User: The target is an anti-sigma factor antagonist from Candidatus Omnitrophota.

Target sequence: MHVAITEHSGVTVINIKGDIDINNSPEMKKFFDQVVREKRDKVLINLELVDYVDSSGLATLVEIYKKLRVYGGKLKLAKLSLKVKGLFEITKLNKLFDIVETESELYNFS

Starting nanobody, numbered sequentially along its chain: EVQLVESGGGLVQAGGSLRLSCVASGITDSGDLMAWYRQPPGNERDWVATIVSGAAVLADSVKGRFTVSRDNAKNTLYLQMNSLEPEDTATYYCWDVDHQIWGQGTLVTVSS

Backbone model:
Amino acid sequence: MHVAITEHSGVTVINIKGDIDINNSPEMKKFFDQVVREKRDKVLINLELVDYVDSSGLATLVEIYKKLRVYGGKLKLAKLSLKVKGLFEITKLNKLFDIVETESELYNFS
Amino acid sequence: EVQLVESGGGLVQAGGSLRLSCVASGITDSGDLMAWYRQPPGNERDWVATIVSGAAVLADSVKGRFTVSRDNAKNTLYLQMNSLEPEDTATYYCWDVDHQIWGQGTLVTVSS
Repeated sequence: MHVAITEHSGVTVINIKGDIDINNSPEMKKFFDQVVREKRDKVLINLELVDYVDSSGLATLVEIYKKLRVYGGKLKLAKLSLKVKGLFEITKLNKLFDIVETESELYNFS
Repeated sequence: EVQLVESGGGLVQAGGSLRLSCVASGITDSGDLMAWYRQPPGNERDWVATIVSGAAVLADSVKGRFTVSRDNAKNTLYLQMNSLEPEDTATYYCWDVDHQIWGQGTLVTVSS
């Protein structure tokens, strides 16, 4: 699993490659905690290169969602694969997150 | 030895309350993505609630009446059901999404 943090038009973009599971969720949490510590107010997690997420990975995503809300930060999840999208739909976690697919929506947090 | 056991079902009059429990064994080391489903007599299983990391999402039909919580020390998922209606009559199942394990269910009957 690899994580790259970039900036685009005032949006902090967290690009993740590989599976998000119990073996690497603690490392991913360290990157998420850095973003929260810096009080970033617009965060986009790019999941385009993520083919699998287990419950540990989902818990880590929910945790950054909750931590951002403490100071008014906003979170988007982008470019879910069919498999990951299916998991969100069957668990109904798609009702918790702002999930975006179109390029016009990626960086518009207003 | 991974299994889920539901309990707390029974017969209750409309307006009453019940608390369902789902005890999990051998599952605490992964994430805690759990869900409640129910199957009304003669119907398909319907989603009731999902919980992960203390965040809960509930079906519109039970919002304000049902609450989901988890006791990590007891490895137990709870469904608190208040203001029960006859339409809540169903077999209630807990589901561990990551391990794809269902419990055997507990029957809730709400009489008018």

Advisor: All structures and outcomes here are computed predictions of the interface, not measurements.

User: What happens if the binder changes aspartate 29 to isoleucine, valine 57 to glutamine and valine 97 to serine?

Advisor: This variant is predicted to be deleterious, so the starting design remains the reference. There, binder Val57 rests against target Lys95, Val97 meets target Thr91, and Asp29 grazes target Ile22. The variant cannot be placed reliably. Making both valines polar may cost nonpolar packing, though no swap is isolated.

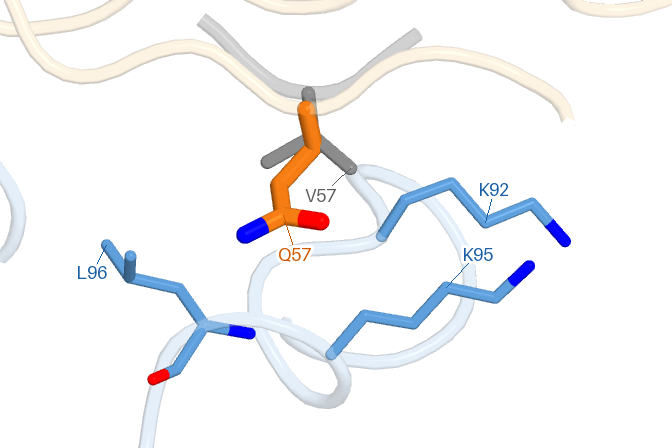
Binder valine 57 to glutamine near target Lys92, Lys95 and Leu96, with the old side chain gray, the new one orange and the target blue. Only one of the repeated predictions is pictured each time, with dashes for its possible hydrogen bonds; some don't hold up in repeat predictions, and the text doesn't count them.

User: What about methionine 34 to leucine with aspartate 98 to alanine?

Advisor: The pair is predicted to be neutral and is not kept. Binder residue 34 has no lasting contact either way. Asp98 hydrogen-bonds to the backbone of target Ser55, whereas Ala98 only brushes that residue, and binder Thr50 loses its packing against target Thr91. The Ser55 bond appears dispensable.

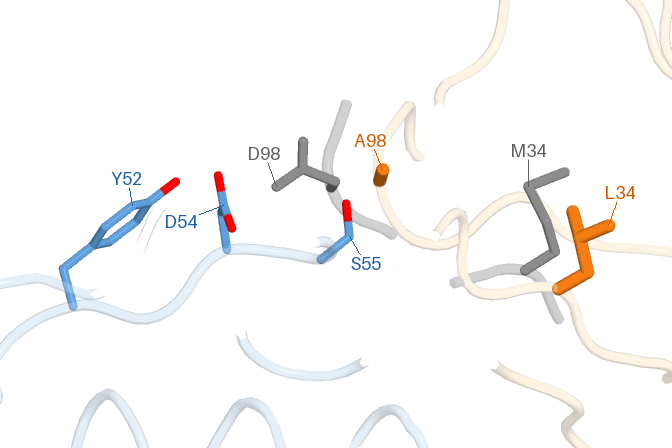
Binder aspartate 98 to alanine and methionine 34 to leucine, with target Asp54 and Ser55.

User: And valine 52 to tyrosine with serine 53 to glutamine?

Advisor: These are predicted to be strongly deleterious. In the reference, both CDR2 residues lie against target Ala59 and Val62. Val52 also reaches target Leu93, and the Ser53 backbone hydrogen-bonds to target Lys66. No trustworthy pose emerges, perhaps because the larger side chains crowd this helical surface.

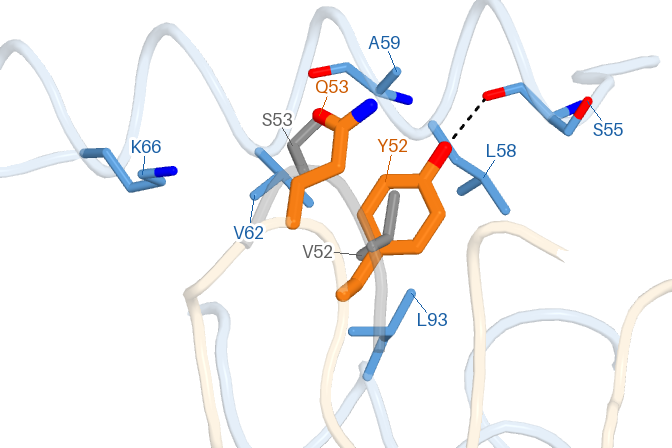
Binder valine 52 to tyrosine and serine 53 to glutamine, with target Ala59, Val62 and Lys66.

User: How do aspartate 29 to leucine, glycine 31 to lysine and threonine 50 to serine fare?

Advisor: Together they are predicted to be deleterious, with an uncertain pose. Binder Asp29 and Gly31 make little or no contact, but Thr50 nestles against target Thr91 and hydrogen-bonds to its backbone. Serine keeps the hydroxyl and drops a methyl group, which might loosen that fit. Replacing a flexible glycine could also disturb CDR1.

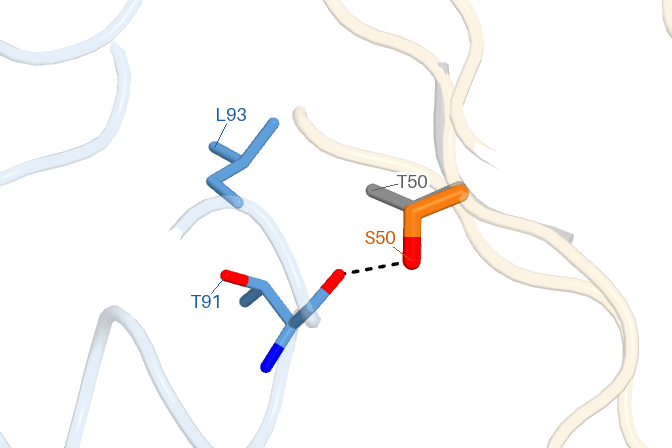
Binder threonine 50 to serine, with target Thr91 and Leu93.

User: What about serine 30 to arginine and aspartate 98 to serine?

Advisor: The predicted effect is neutral, so the reference stands. Binder Arg30 skims target Ser56, where Ser30 has no stable contact, and Ser98, like aspartate, hydrogen-bonds to target Ser55. Binder Ser53 loses contact with target Val62. Position 98 seems not to need a negative charge.

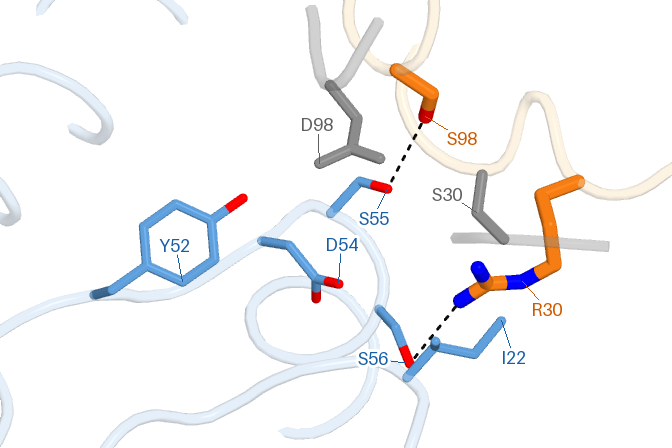
Binder aspartate 98 to serine and serine 30 to arginine, with target Ser55 and Ser56.

User: And glycine 31 to threonine with valine 52 to leucine?

Advisor: This variant is predicted to be beneficial and becomes the reference. Binder Leu52 keeps target Ala59 and Val62 while trading target Leu93 for Leu58. Binder Ala55 gains target Leu96, although Leu33 and Val97 lose their packing against target Thr91. The longer aliphatic side chain plausibly suits this hydrophobic patch. Residue 31 makes no lasting contact, but could contribute through loop shape.

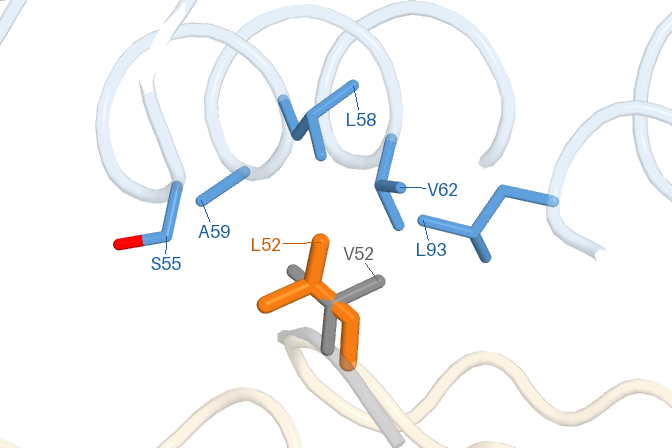
Binder valine 52 to leucine, with target Leu58, Ala59, Val62 and Leu93.

User: From there, what about threonine 50 to alanine, leucine 52 to tyrosine and serine 53 to asparagine?

Advisor: That combination is predicted to be strongly deleterious and has no dependable pose. Alanine lacks the hydroxyl that binder Thr50 can offer the backbone of target Thr91. Tyrosine may also be too bulky where Leu52 meets target Leu58, Ala59 and Val62. Asparagine's share is unclear.

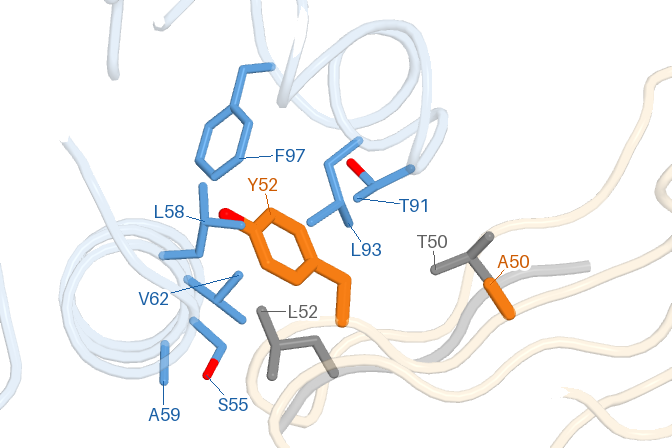
Binder leucine 52 to tyrosine and threonine 50 to alanine, overlaid on the reference pose with target Leu58, Val62 and Thr91.

User: What comes of serine 53 to tyrosine, valine 57 to tryptophan and aspartate 98 to glutamine?

Advisor: They are predicted to be deleterious. Binder Val57 sits against target Lys92, Lys95 and Leu96, whereas Trp57 meets target Lys92 and Leu93 and hydrogen-bonds to the Thr91 backbone. Residue 53 exchanges target Val62 and Lys66 for Ala59, and residue 98 loses target Ser55.

The pose shifts, bringing binder Leu33 onto target Thr91 and Trp95 onto target Ile90, but taking Leu52 off target Val62 and Ala55 off target Leu96. The large rings may force a poorer seating despite the new contacts.

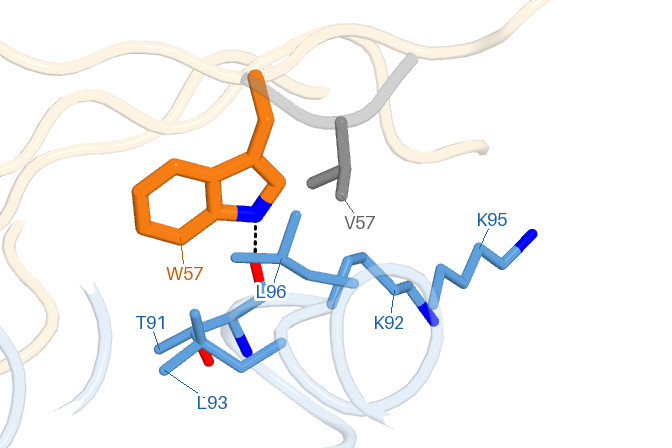
Binder valine 57 to tryptophan, with target Thr91, Lys92, Leu93, Lys95 and Leu96.

User: And threonine 50 to isoleucine with valine 57 to tyrosine?

Advisor: The prediction is strongly deleterious, with no clear placement. Isoleucine's side chain cannot reproduce the hydrogen bond from binder Thr50 to target Thr91, and tyrosine may overfill the space Val57 occupies beside target Lys92, Lys95 and Leu96.

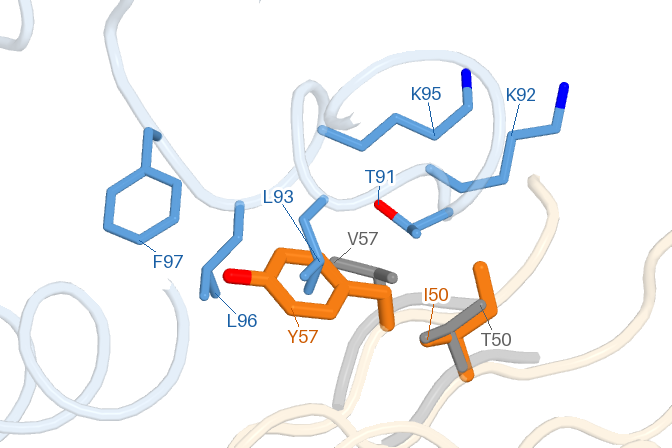
Binder valine 57 to tyrosine and threonine 50 to isoleucine, overlaid on the reference pose with target Thr91, Lys92 and Lys95.

User: What about leucine 33 to histidine and leucine 52 to valine?

Advisor: These swaps are predicted to be strongly deleterious, leaving the pose unresolved. Binder Leu33 lies against target Ser55, and valine shortens the side chain that reaches target Leu58. Since the starting design accommodates Val52, the polar histidine ring is a suspect, though it is not tested alone.

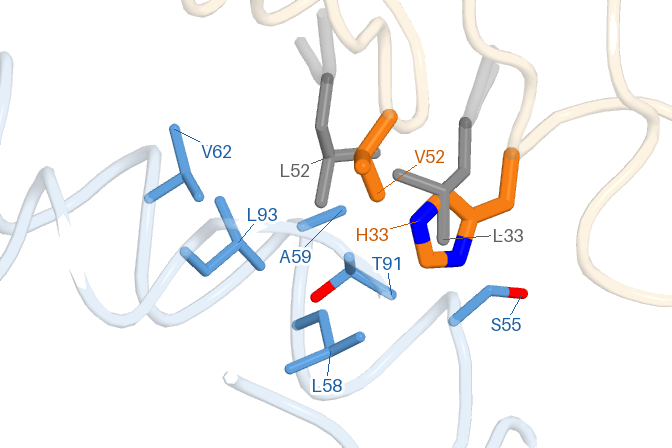
Binder leucine 52 to valine and leucine 33 to histidine, with target Ser55, Leu58 and Thr91.

User: How about leucine 52 to glutamine and serine 53 to isoleucine?

Advisor: This pair is also predicted to be strongly deleterious, without a reliable pose. Glutamine would bring a polar amide to nonpolar target Leu58, Ala59 and Val62. Isoleucine, branched near its backbone, might disturb the bond from binder residue 53 to target Lys66.

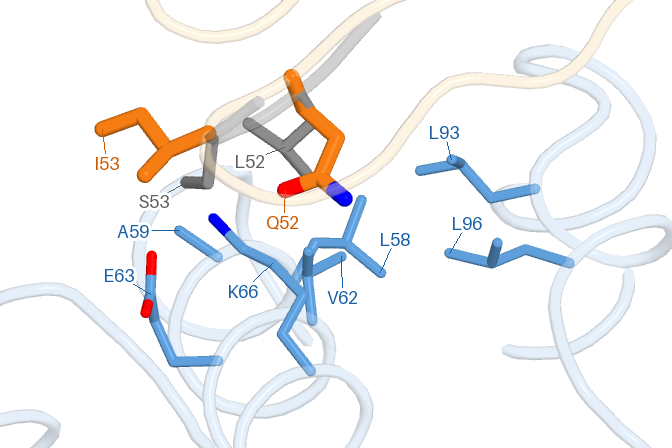
Binder leucine 52 to glutamine and serine 53 to isoleucine, overlaid on the reference pose with target Leu58, Val62 and Lys66.

User: And valine 57 to glutamate with aspartate 98 to glutamine?

Advisor: A strongly deleterious effect is predicted, and the new contacts cannot be assigned. Glutamate might seem to complement target Lys92 and Lys95, but lysines have long hydrocarbon stems, and with target Leu96 these may form a nonpolar seat for binder Val57. Replacing Asp98, which bonds to target Ser55, could contribute too.

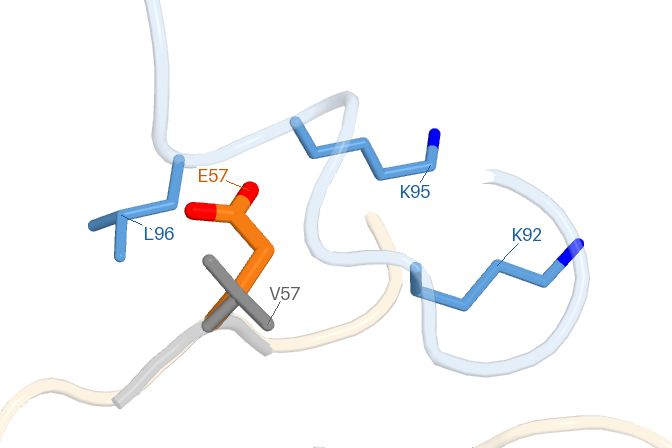
Binder valine 57 to glutamate, with target Lys92, Lys95 and Leu96.

User: What if the binder changes serine 30 to arginine, serine 53 to leucine and its own leucine 58 to tyrosine?

Advisor: The variant is predicted to be beneficial, and all three swaps enter the reference. Binder Leu53 leans on target Ala59 instead of Val62 and preserves the backbone bond to target Lys66. From positions previously without stable contact, Arg30 hydrogen-bonds to target Ser55 and Tyr58 grazes target Lys95. Both the packing and the new bond may help.

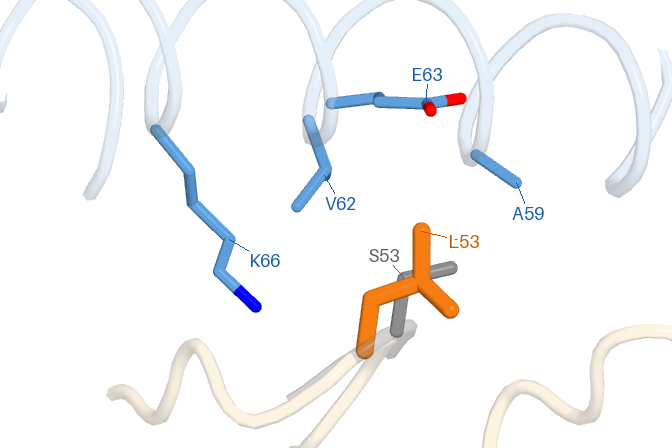
Binder serine 53 to leucine, with target Ala59, Val62 and Lys66.

User: What about threonine 50 to valine and leucine 53 to phenylalanine?

Advisor: They are predicted to be strongly deleterious, and no convincing pose results. Valine resembles binder Thr50 in shape but has no hydroxyl for the backbone of target Thr91. Phenylalanine may also fit against target Ala59 less easily than leucine.

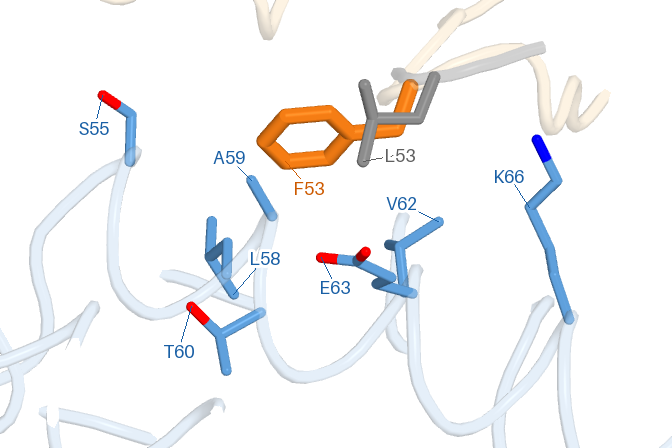
Binder leucine 53 to phenylalanine, overlaid on the reference pose with target Ala59, Val62 and Lys66.

User: And arginine 30 to glycine, aspartate 32 to alanine and aspartate 98 to serine?

Advisor: This set is predicted to be neutral and is not adopted. Binder residues 30 and 98 both lose hydrogen bonds to target Ser55, leaving a faint touch from Ser98, while residue 32 stays unengaged. Those bonds seem to add little, perhaps because water can replace them.

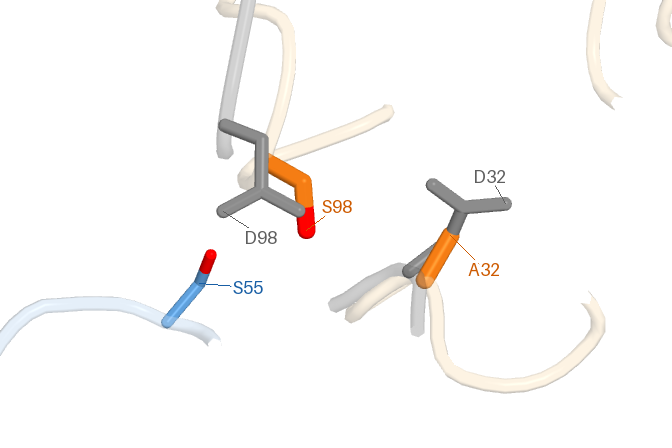
Binder aspartate 98 to serine and aspartate 32 to alanine, with target Ser55.

User: How do aspartate 98 to alanine, histidine 99 to arginine and glutamine 100 to asparagine compare?

Advisor: Again the prediction is neutral, and the reference is unchanged. Binder Ala98 gives up the bond to target Ser55, and residues 99 and 100 have no persistent contact before or after. This stretch of CDR3 appears tolerant.

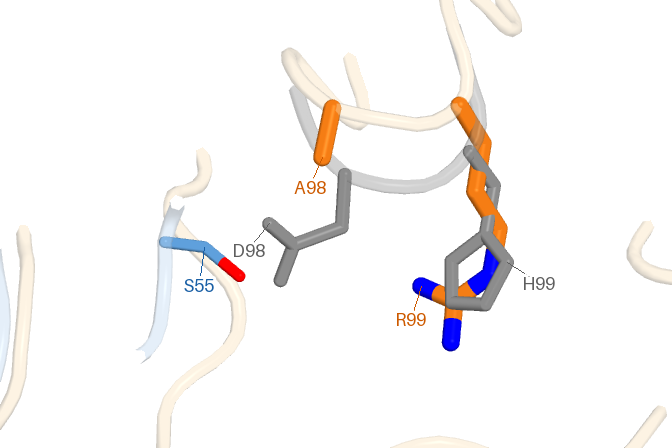
Binder aspartate 98 to alanine and histidine 99 to arginine, with target Ser55.

User: What about valine 97 to isoleucine with histidine 99 to arginine?

Advisor: The pair is predicted to be beneficial and is carried forward. Binder Val97 only skims target Thr91, while Ile97, one carbon larger, settles against it. Arg99 makes no stable contact and also occurs in the preceding neutral variant, which suggests, without proving, that the gain comes from isoleucine filling a gap.

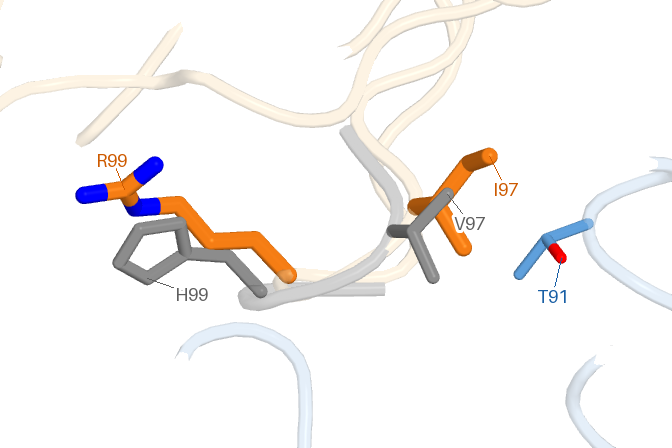
Binder valine 97 to isoleucine and histidine 99 to arginine, with target Thr91.

User: And aspartate 32 to alanine, glycine 54 to aspartate and glutamine 100 to asparagine?

Advisor: These are predicted to be deleterious. Binder Asp54 forms a salt bridge with target Lys66, which Gly54 merely brushes, and Leu33 gains packing against target Ser55. However, Leu53 loses its backbone bond to that lysine, and binder Ala55 leaves target Leu96. Residues 32 and 100 remain unengaged. Replacing glycine may reshape CDR2 at a cost the salt bridge does not repay.

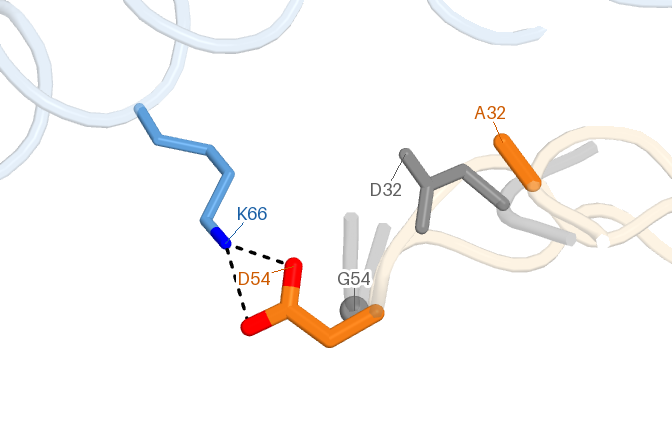
Binder glycine 54 to aspartate and aspartate 32 to alanine, with target Lys66.

User: Which design comes out best?

Advisor: The reference carrying Arg30, Thr31, Leu52, Leu53, Tyr58, Ile97 and Arg99 is predicted to be far better than the start, with moderate confidence in its modelled interface.

Its sequence: EVQLVESGGGLVQAGGSLRLSCVASGITDRTDLMAWYRQPPGNERDWVATILLGAAVYADSVKGRFTVSRDNAKNTLYLQMNSLEPEDTATYYCWDIDRQIWGQGTLVTVSS

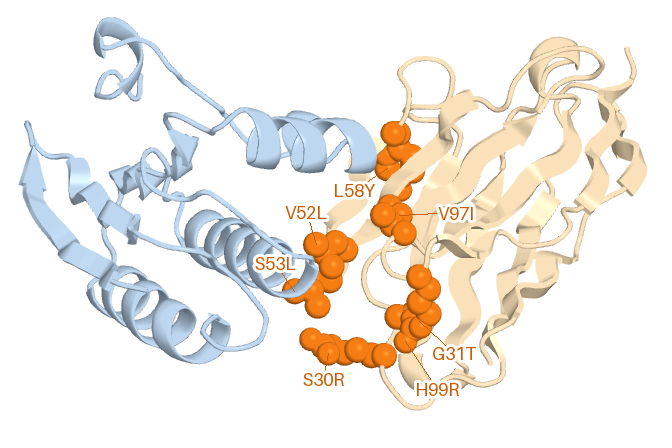
The whole final complex, with the target pale blue, the binder pale orange and side chains that differ from the start as orange spheres.

User: What does this target want from a binder?

Advisor: The predictions favor aliphatic packing, mostly from CDR2. Binder Leu52 covers target Leu58, Ala59 and Val62, while Leu53 meets target Ala59 and bonds through its backbone to target Lys66. Small Ala55 touches target Leu96, and compact Val57 fits against target Lys92, Lys95 and Leu96, with framework Trp47 against the same lysines. Target Thr91 takes a backbone hydrogen bond from binder Thr50 and packing from Ile97. Bonds to target Ser55 appear optional.

Because the swaps come in groups, the cautions are inferences. The predictions favor keeping binder Thr50 and Val57, since every variant replacing either fares worse, and probably Leu33 and Gly54. They disfavor aromatic rings at binder positions 52, 53 and 57, polar side chains at 52 and 57, and a salt bridge gained at the expense of existing CDR2 contacts.